Replacing residues one step at a time: a nanobody on a halobacterial output domain

The target is the halobacterial output domain-containing protein from Halopelagius, perhaps one domain of a longer chain: MESNESPHNRYEVGDEEATVAVVTAVAQEEGRDPLDLPPLYGTIDPDVLEAVARSEVGDEYWVAFSYCGYRVEVKSTGTVTVTP
The binder is a nanobody of 125 residues, and this is the starting template: QVQLVETGGGLVQTGGSLRLSCKASGRTSSIEDMGWFRQAPGKERDFVAKIEVSDGAMTYADSVKGRFTISRDNASNMVYLLMNNLKPEDTAVYYCAAGVRLNDDPDVQVLRRYWGQGTQVTVSS

This is the structural model for those sequences.
Amino acid sequence: MESNESPHNRYEVGDEEATVAVVTAVAQEEGRDPLDLPPLYGTIDPDVLEAVARSEVGDEYWVAFSYCGYRVEVKSTGTVTVTP
Amino acid sequence: QVQLVETGGGLVQTGGSLRLSCKASGRTSSIEDMGWFRQAPGKERDFVAKIEVSDGAMTYADSVKGRFTISRDNASNMVYLLMNNLKPEDTAVYYCAAGVRLNDDPDVQVLRRYWGQGTQVTVSS
């Protein structure tokens, strides 16, 4: 349900696209170049991800999926959580 | 789609006990967890405890471990919070919460959190 205990696995979408934020966050957790990761669109529809990340409903929604062996959660607040 | 109703709040003295109850109704088959949060005046809403529907796994905030116990009645969609050894810093509005899955995709889960209206717990010194 909730998990934001470690600062190094919590990221923010900010002004960038949600897909970029997710790929960058996972790359940091893996210690890899983001360009070497599989394309995210093979895992989740970018429009779904962006719609959740940019929704105006506060912290009521999130999307969860697996990417590169990590559990990734993206909240409607723009918070990205990456868990091994 | 899911409604949550809390009961059991009130005024209690330091060291006392209360038991909160929450009844879930509506489309309860999509609930993946239930739990409790609390919000003291002027503070952010803080996690207290949760229980997973699938396996009954329980998680507690460090501030309440050993004093609070979460439990769930699977048949009735009731969740309870037994609060022992209450302290003034436990004073807050306590909210029942449920994490509800909105879609059928096994690989990409879309979830929403539903909240009850809250019940006041006041611990006097």

Both chains are numbered sequentially from their first residue. Everything here, structures and binding effects alike, is computed, and nothing has been measured at the bench.

The site centres on a target strand that includes Tyr61, Trp62, Val63 and Ala64, with Glu60 in the loop just before it. The nanobody meets it mainly with its long third loop, CDR3. Backbone hydrogen bonds join binder residues Gln109, Leu111 and Arg113 to target residues Ala64, Trp62 and Glu60. Around them, binder Leu102 rests on Tyr61, Val108 on Ile44, and Arg112 pairs with the acidic Glu60. Each mutant is compared with the template of the moment, and a replacement is kept only if the mutant outranks it.

The first mutant carries two neighbouring CDR3 replacements, Arg112Tyr and Arg113Ile. It underperforms the template by a wide margin in silico, and the template stays. In the template, Arg112 makes a salt bridge with target Glu60 and lies against Tyr61, while Arg113 stacks on Trp62. The mutant has no reliable predicted pose, so its new contacts can't be read. Losing the charge opposite Glu60 may contribute, but the pair alone cannot say which replacement hurts.

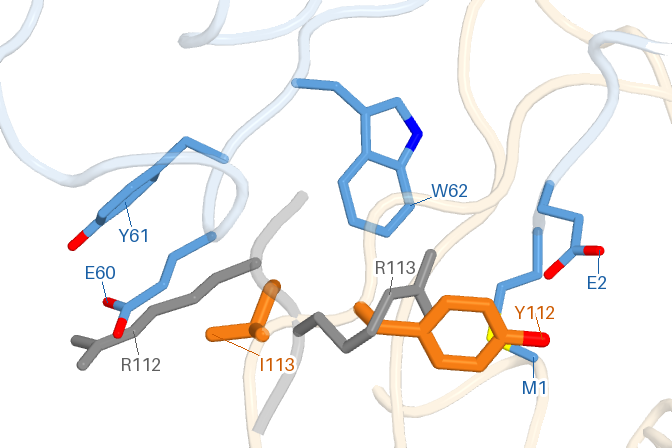
Close-up of Arg112Tyr and Arg113Ile laid onto the earlier design's pose, old side chains gray, new ones orange, and target residues Met1, Glu2, Glu60, Tyr61 and Trp62 blue. Only one of the repeated predictions is pictured each time, with dashes for its possible hydrogen bonds; the description keeps to bonds found in a majority of the models.

Next comes Leu111Pro, in the middle of CDR3. It is predicted to be strongly harmful, and the template is unchanged. Leu111 shares a backbone hydrogen bond with target Trp62 and covers its ring. Proline has no backbone N–H to give and is rigid, which probably disturbs this pairing. Again, no pose is trustworthy enough to show what replaces it.

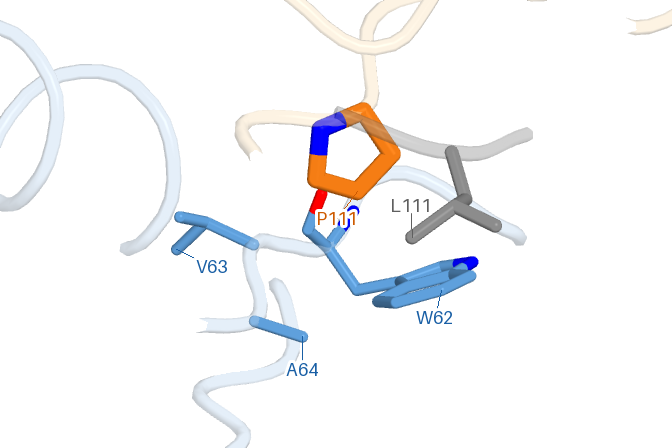
Close-up of Leu111Pro, with target residues Trp62, Val63 and Ala64.

Now Arg113Ile by itself. This mutant is superior by the score, and it becomes the template. Ile113 keeps the backbone hydrogen bond with target Glu60 and now touches Met1, Glu60 and Trp62. A greasy side chain probably suits Met1 and Trp62 better than a charged one. Elsewhere, binder Asp33 gains a hydrogen bond to the backbone of Met1, and Glu44 a salt bridge with target Arg10. The result also reflects on the first mutant: with Ile113 in both, the added Arg112Tyr is what separates failure from gain.

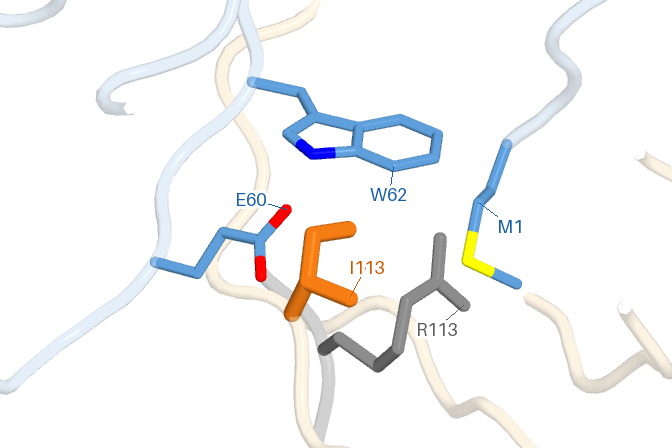
Close-up of Arg113Ile, with target residues Met1, Glu60 and Trp62.

The following mutant joins Gly35Leu, in CDR1, to Leu111Met, in CDR3. It is inferior by the score, so neither replacement is carried forward. Gly35 only grazes target Met1, and Leu35 finds no lasting contact. Met111 keeps the backbone bond with Trp62 but trades Met1 for the Trp62 ring. Binder Asp33 and Phe37 also let go of Met1. That looser hold on Met1 may matter, though the two replacements can't be separated.

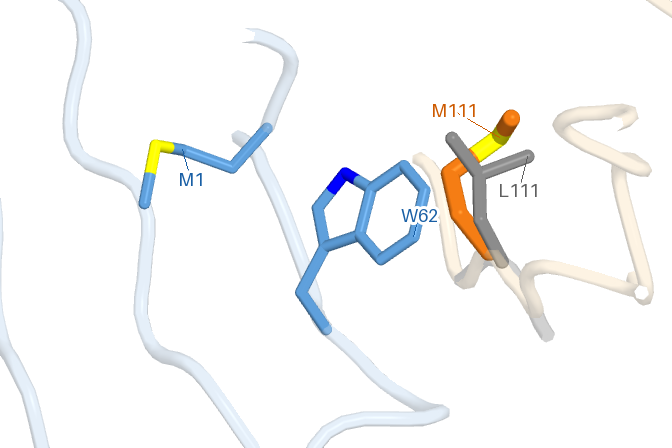
Close-up of Leu111Met, with target residues Met1 and Trp62.

Leu111Thr puts a smaller, more polar side chain at the same CDR3 position. The mutant is expected to reduce affinity, and Leu111 stays. Thr111 holds the backbone bond and touches Trp62, but it gives up Met1, and binder Phe47 and Lys50 lose their contacts with target Glu2. The likely reason is that threonine offers less greasy surface than leucine.

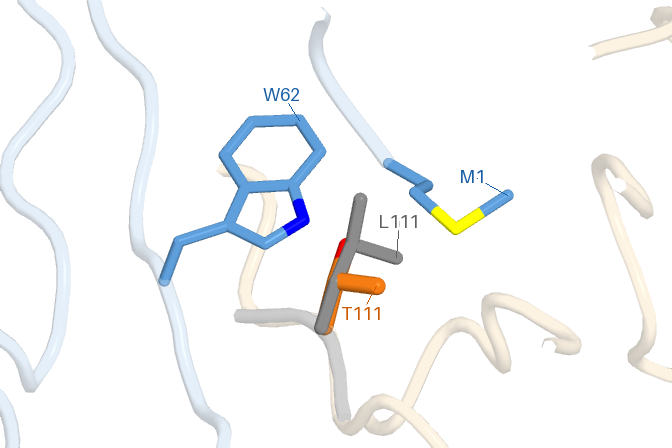
Close-up of Leu111Thr, with target residues Met1 and Trp62.

Two arginines arrive together in the next mutant, Thr59Arg in CDR2 and Leu111Arg in CDR3. It underperforms in silico, and the template stands. Arg59 merely brushes target Ser3 and Glu5. Arg111 keeps its backbone bond and lies on Trp62, but it sits near target Arg71, and two positive charges repel. That is a plausible cost, though the pairing leaves the blame shared.

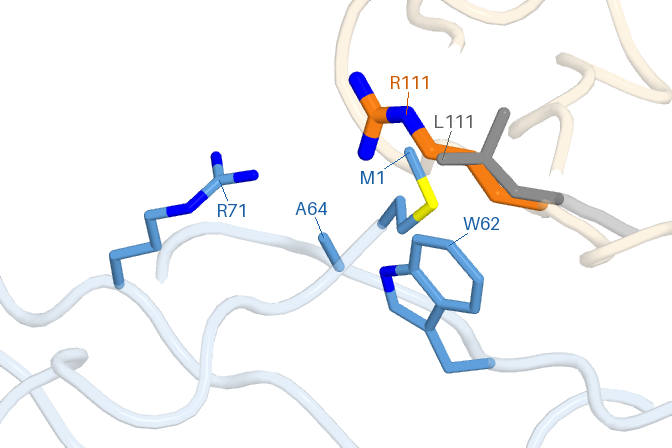
Close-up of Leu111Arg, with target residues Met1, Trp62, Ala64 and Arg71.

Another CDR3 pair follows, Gly99Leu with Ile113Thr. By the score this mutant is far inferior, and both replacements are dropped. Leu99 actually gains contact with target Met1 and Trp62, where Gly99 had almost none. Thr113 keeps the backbone bond with Glu60 but loses the side-chain packing on Met1, Glu60 and Trp62. Swapping a greasy side chain for a polar one there may explain much of the loss, but neither replacement was tested alone.

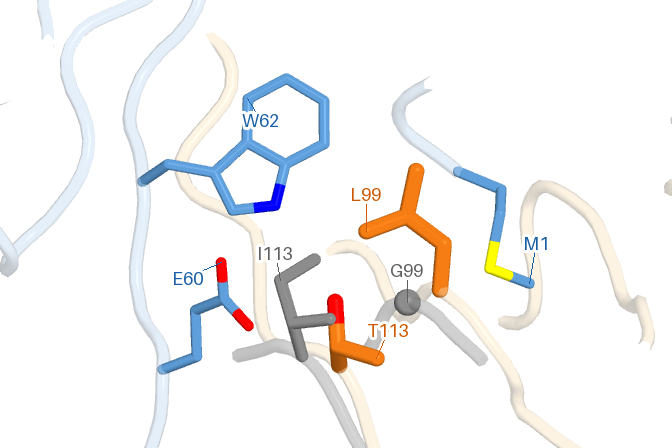
Close-up of Ile113Thr and Gly99Leu, with target residues Met1, Glu60 and Trp62.

Val110Glu and Arg112Met, both in CDR3, make the next mutant. It is predicted to be very harmful, and the template remains. Val110 rests on target Val63, and Arg112 makes a salt bridge with target Asp59. The mutant's own pose is too uncertain to interpret. One reasonable inference is charge: the pair adds an acid and removes a base beside a target stretch that holds Asp59 and Glu60.

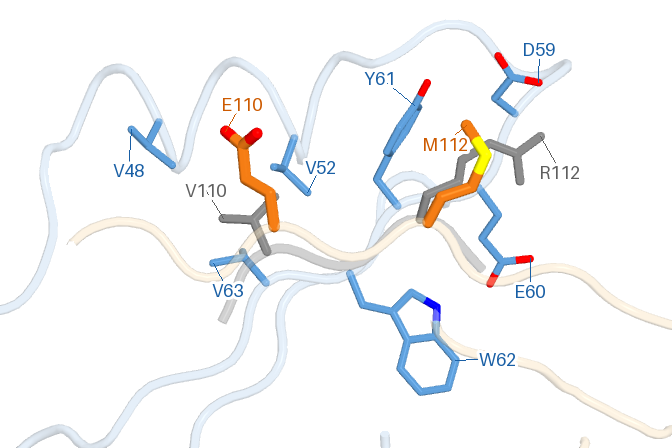
Close-up of Arg112Met and Val110Glu laid onto the earlier design's pose, with target residues Val48, Val52, Asp59, Glu60, Tyr61, Trp62 and Val63.

In CDR1, Asp33Asn removes a charge and changes little else. It is predicted to be harmless, level with the template, and is not adopted. Asp33 hydrogen-bonds to the backbone of target Met1, whereas Asn33 has no steady contact. That the score hardly moves suggests this contact contributes little.

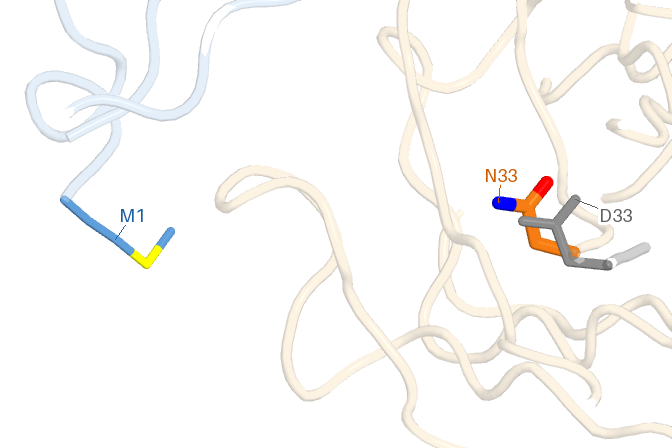
Close-up of Asp33Asn, with target residue Met1.

Gly99Val and Arg101Gln, near the start of CDR3, come as a pair. The mutant outperforms the template in silico, so both are carried forward. Val99 packs on target Met1 and Trp62, where glycine had no side chain to offer. Residue 101 has no steady target contact before or after. The new greasy contact is the likelier source of the gain, but the pair was never split.

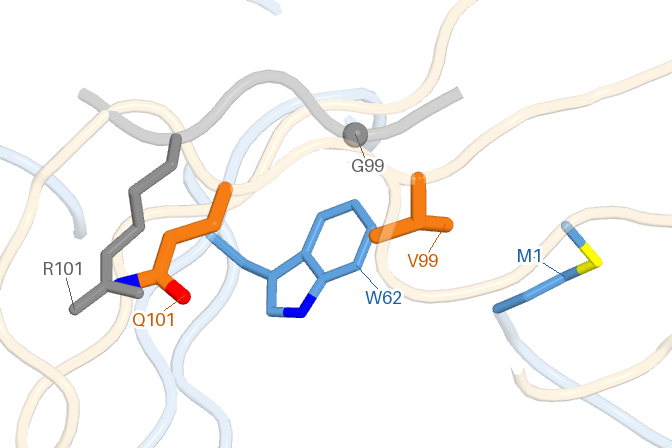
Close-up of Gly99Val and Arg101Gln, with target residues Met1 and Trp62.

On this new template, Val110Pro is combined with Arg112Tyr. The mutant is far inferior by the score and is set aside. Val110 now leans on target Tyr61, while Arg112 only skims Glu60, Tyr61 and Trp62. No dependable pose exists for the mutant. Proline's rigidity could strain the loop, and Tyr112 already looked unfavourable, so the two effects stay tangled.

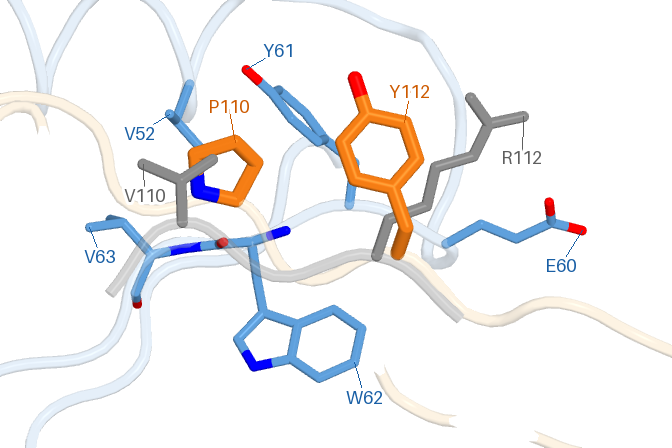
Close-up of Arg112Tyr and Val110Pro laid onto the earlier design's pose, with target residues Val52, Glu60, Tyr61, Trp62 and Val63.

In CDR2, Lys50Arg joins Thr59Val. The pair is expected neither to enhance nor to reduce affinity, and the template is kept. Arg50 still packs on target Met1 but drops the hydrogen bond to its backbone, and Val59 loses the hydrogen bond Thr59 made with Glu5. These polar contacts seem to carry little weight, at least in this combination.

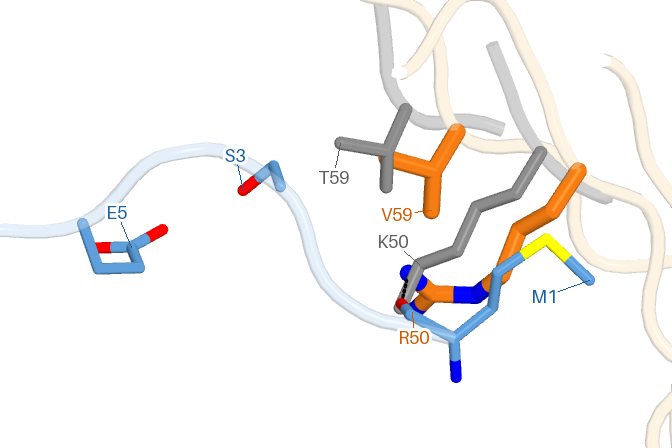
Close-up of Lys50Arg and Thr59Val, with target residues Met1, Ser3 and Glu5.

Val108Tyr enlarges a CDR3 side chain. The score barely changes, and valine stays. Val108 touches target Ile44; Tyr108 touches Ile44, Val48 and Val63. The wider contact brings no predicted benefit, and the contacts don't say why.

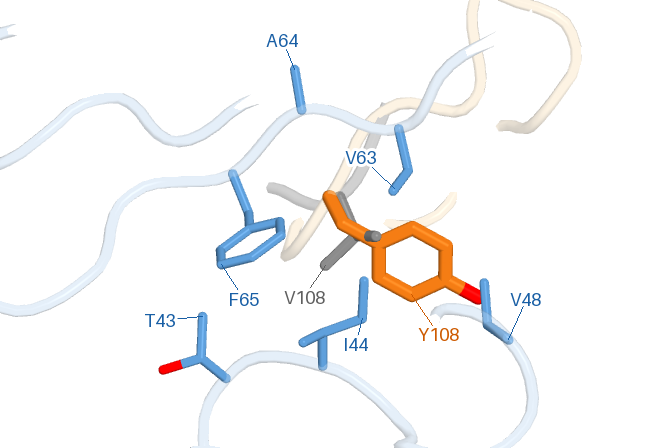
Close-up of Val108Tyr, with target residues Thr43, Ile44, Val48, Val63, Ala64 and Phe65.

Asp33Trp in CDR1 is paired with Leu102Lys in CDR3. This mutant too is on a par with the template, which is retained. Asp33 loses its packing on target Met1, Leu102 its packing on Tyr61, and neither newcomer finds a steady partner. Both original contacts therefore look dispensable, unless one change masks the other.

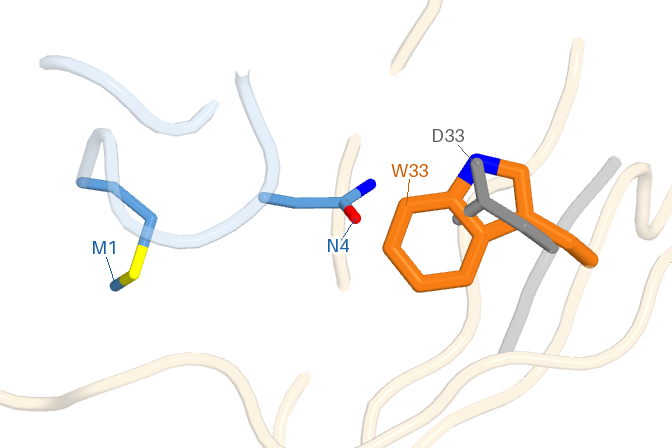
Close-up of Asp33Trp, with target residues Met1 and Asn4.

Leu111Phe returns to the centre of CDR3. It is predicted to be harmless, neither better nor worse, and leucine remains. Phe111 keeps the backbone bond with Trp62, still covers its ring and adds Ala64. A large aromatic side chain is evidently tolerated here, probably because it stays greasy.

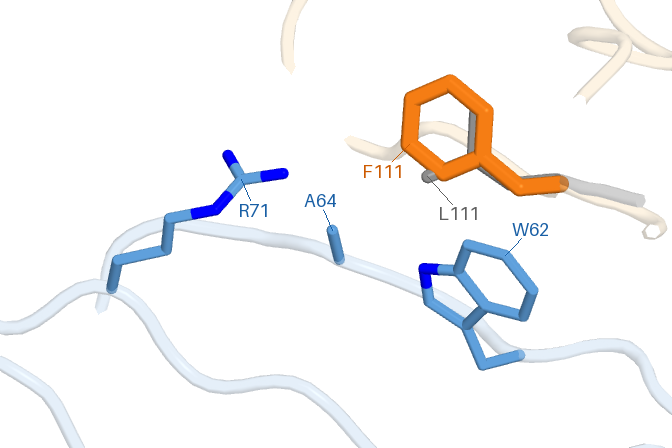
Close-up of Leu111Phe, with target residues Trp62, Ala64 and Arg71.

Arg112Ser strips that position down to a small polar side chain. By the score the mutant merely matches the template, and arginine is kept. Arg112 had only slight contact with Glu60, Tyr61 and Trp62; Ser112 makes a hydrogen bond to the backbone of Glu60. This bond may offset the lost charge.

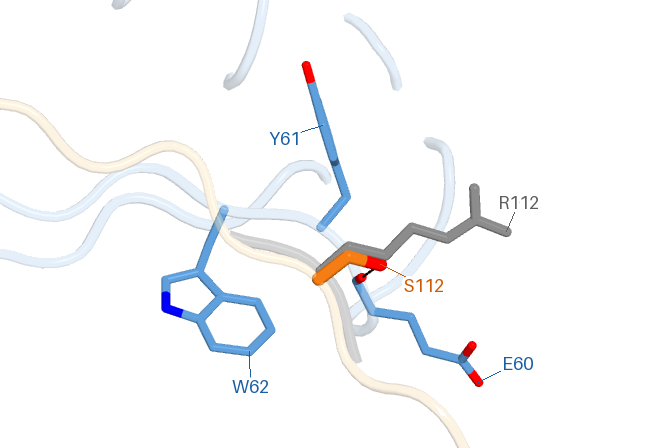
Close-up of Arg112Ser, with target residues Glu60, Tyr61 and Trp62.

Asp107Asn neutralises an acid in CDR3. The prediction is no appreciable change, and aspartate stays. Both side chains only skirt target Ala64, Phe65 and Ser66, so there is little contact for the swap to alter.

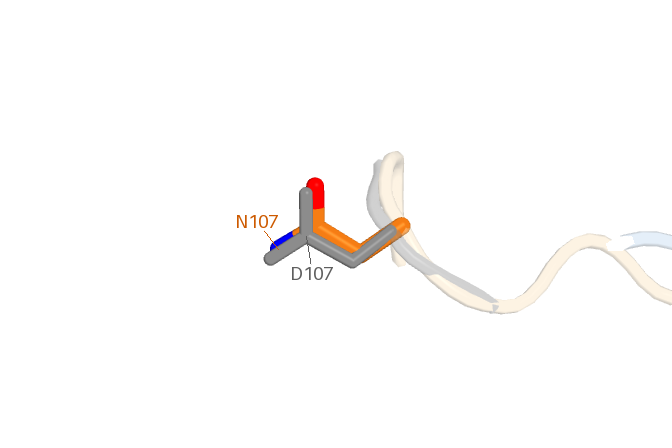
Close-up of Asp107Asn, with no target residue near enough to be drawn.

That was the last mutant. The best design is the template carrying Arg113Ile, Gly99Val and Arg101Gln, predicted to be far superior to the start, with moderate confidence in its interface: QVQLVETGGGLVQTGGSLRLSCKASGRTSSIEDMGWFRQAPGKERDFVAKIEVSDGAMTYADSVKGRFTISRDNASNMVYLLMNNLKPEDTAVYYCAAVVQLNDDPDVQVLRIYWGQGTQVTVSS

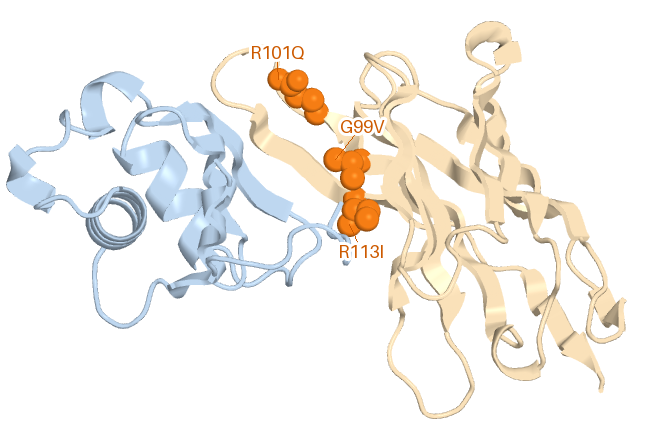
The whole final complex, target pale blue and binder pale orange, with the side chains that differ from the start as orange spheres.

So what does this target want? The predictions favor a CDR3 that pairs backbone to backbone with the target strand, through binder residues 109, 111 and 113, and lays greasy side chains over Trp62 and Met1. Position 113 favors isoleucine over arginine; threonine failed there, though alongside Gly99Leu. Position 111 favors leucine or phenylalanine. Avoid proline and threonine there, and be wary of arginine and methionine, which lost only in pairs. Position 99 seems to welcome valine, with the caveat that Arg101Gln came with it. At 112, arginine or serine will do, but tyrosine looks harmful. Keep valine at 110 for now, since glutamate and proline appeared only in failing pairs. Positions 33, 50, 59, 102, 107 and 108 tolerated most of what was tried, so they are freer to vary, though several were changed only in pairs. And a new contact is no guarantee of a better score, as Val108Tyr shows.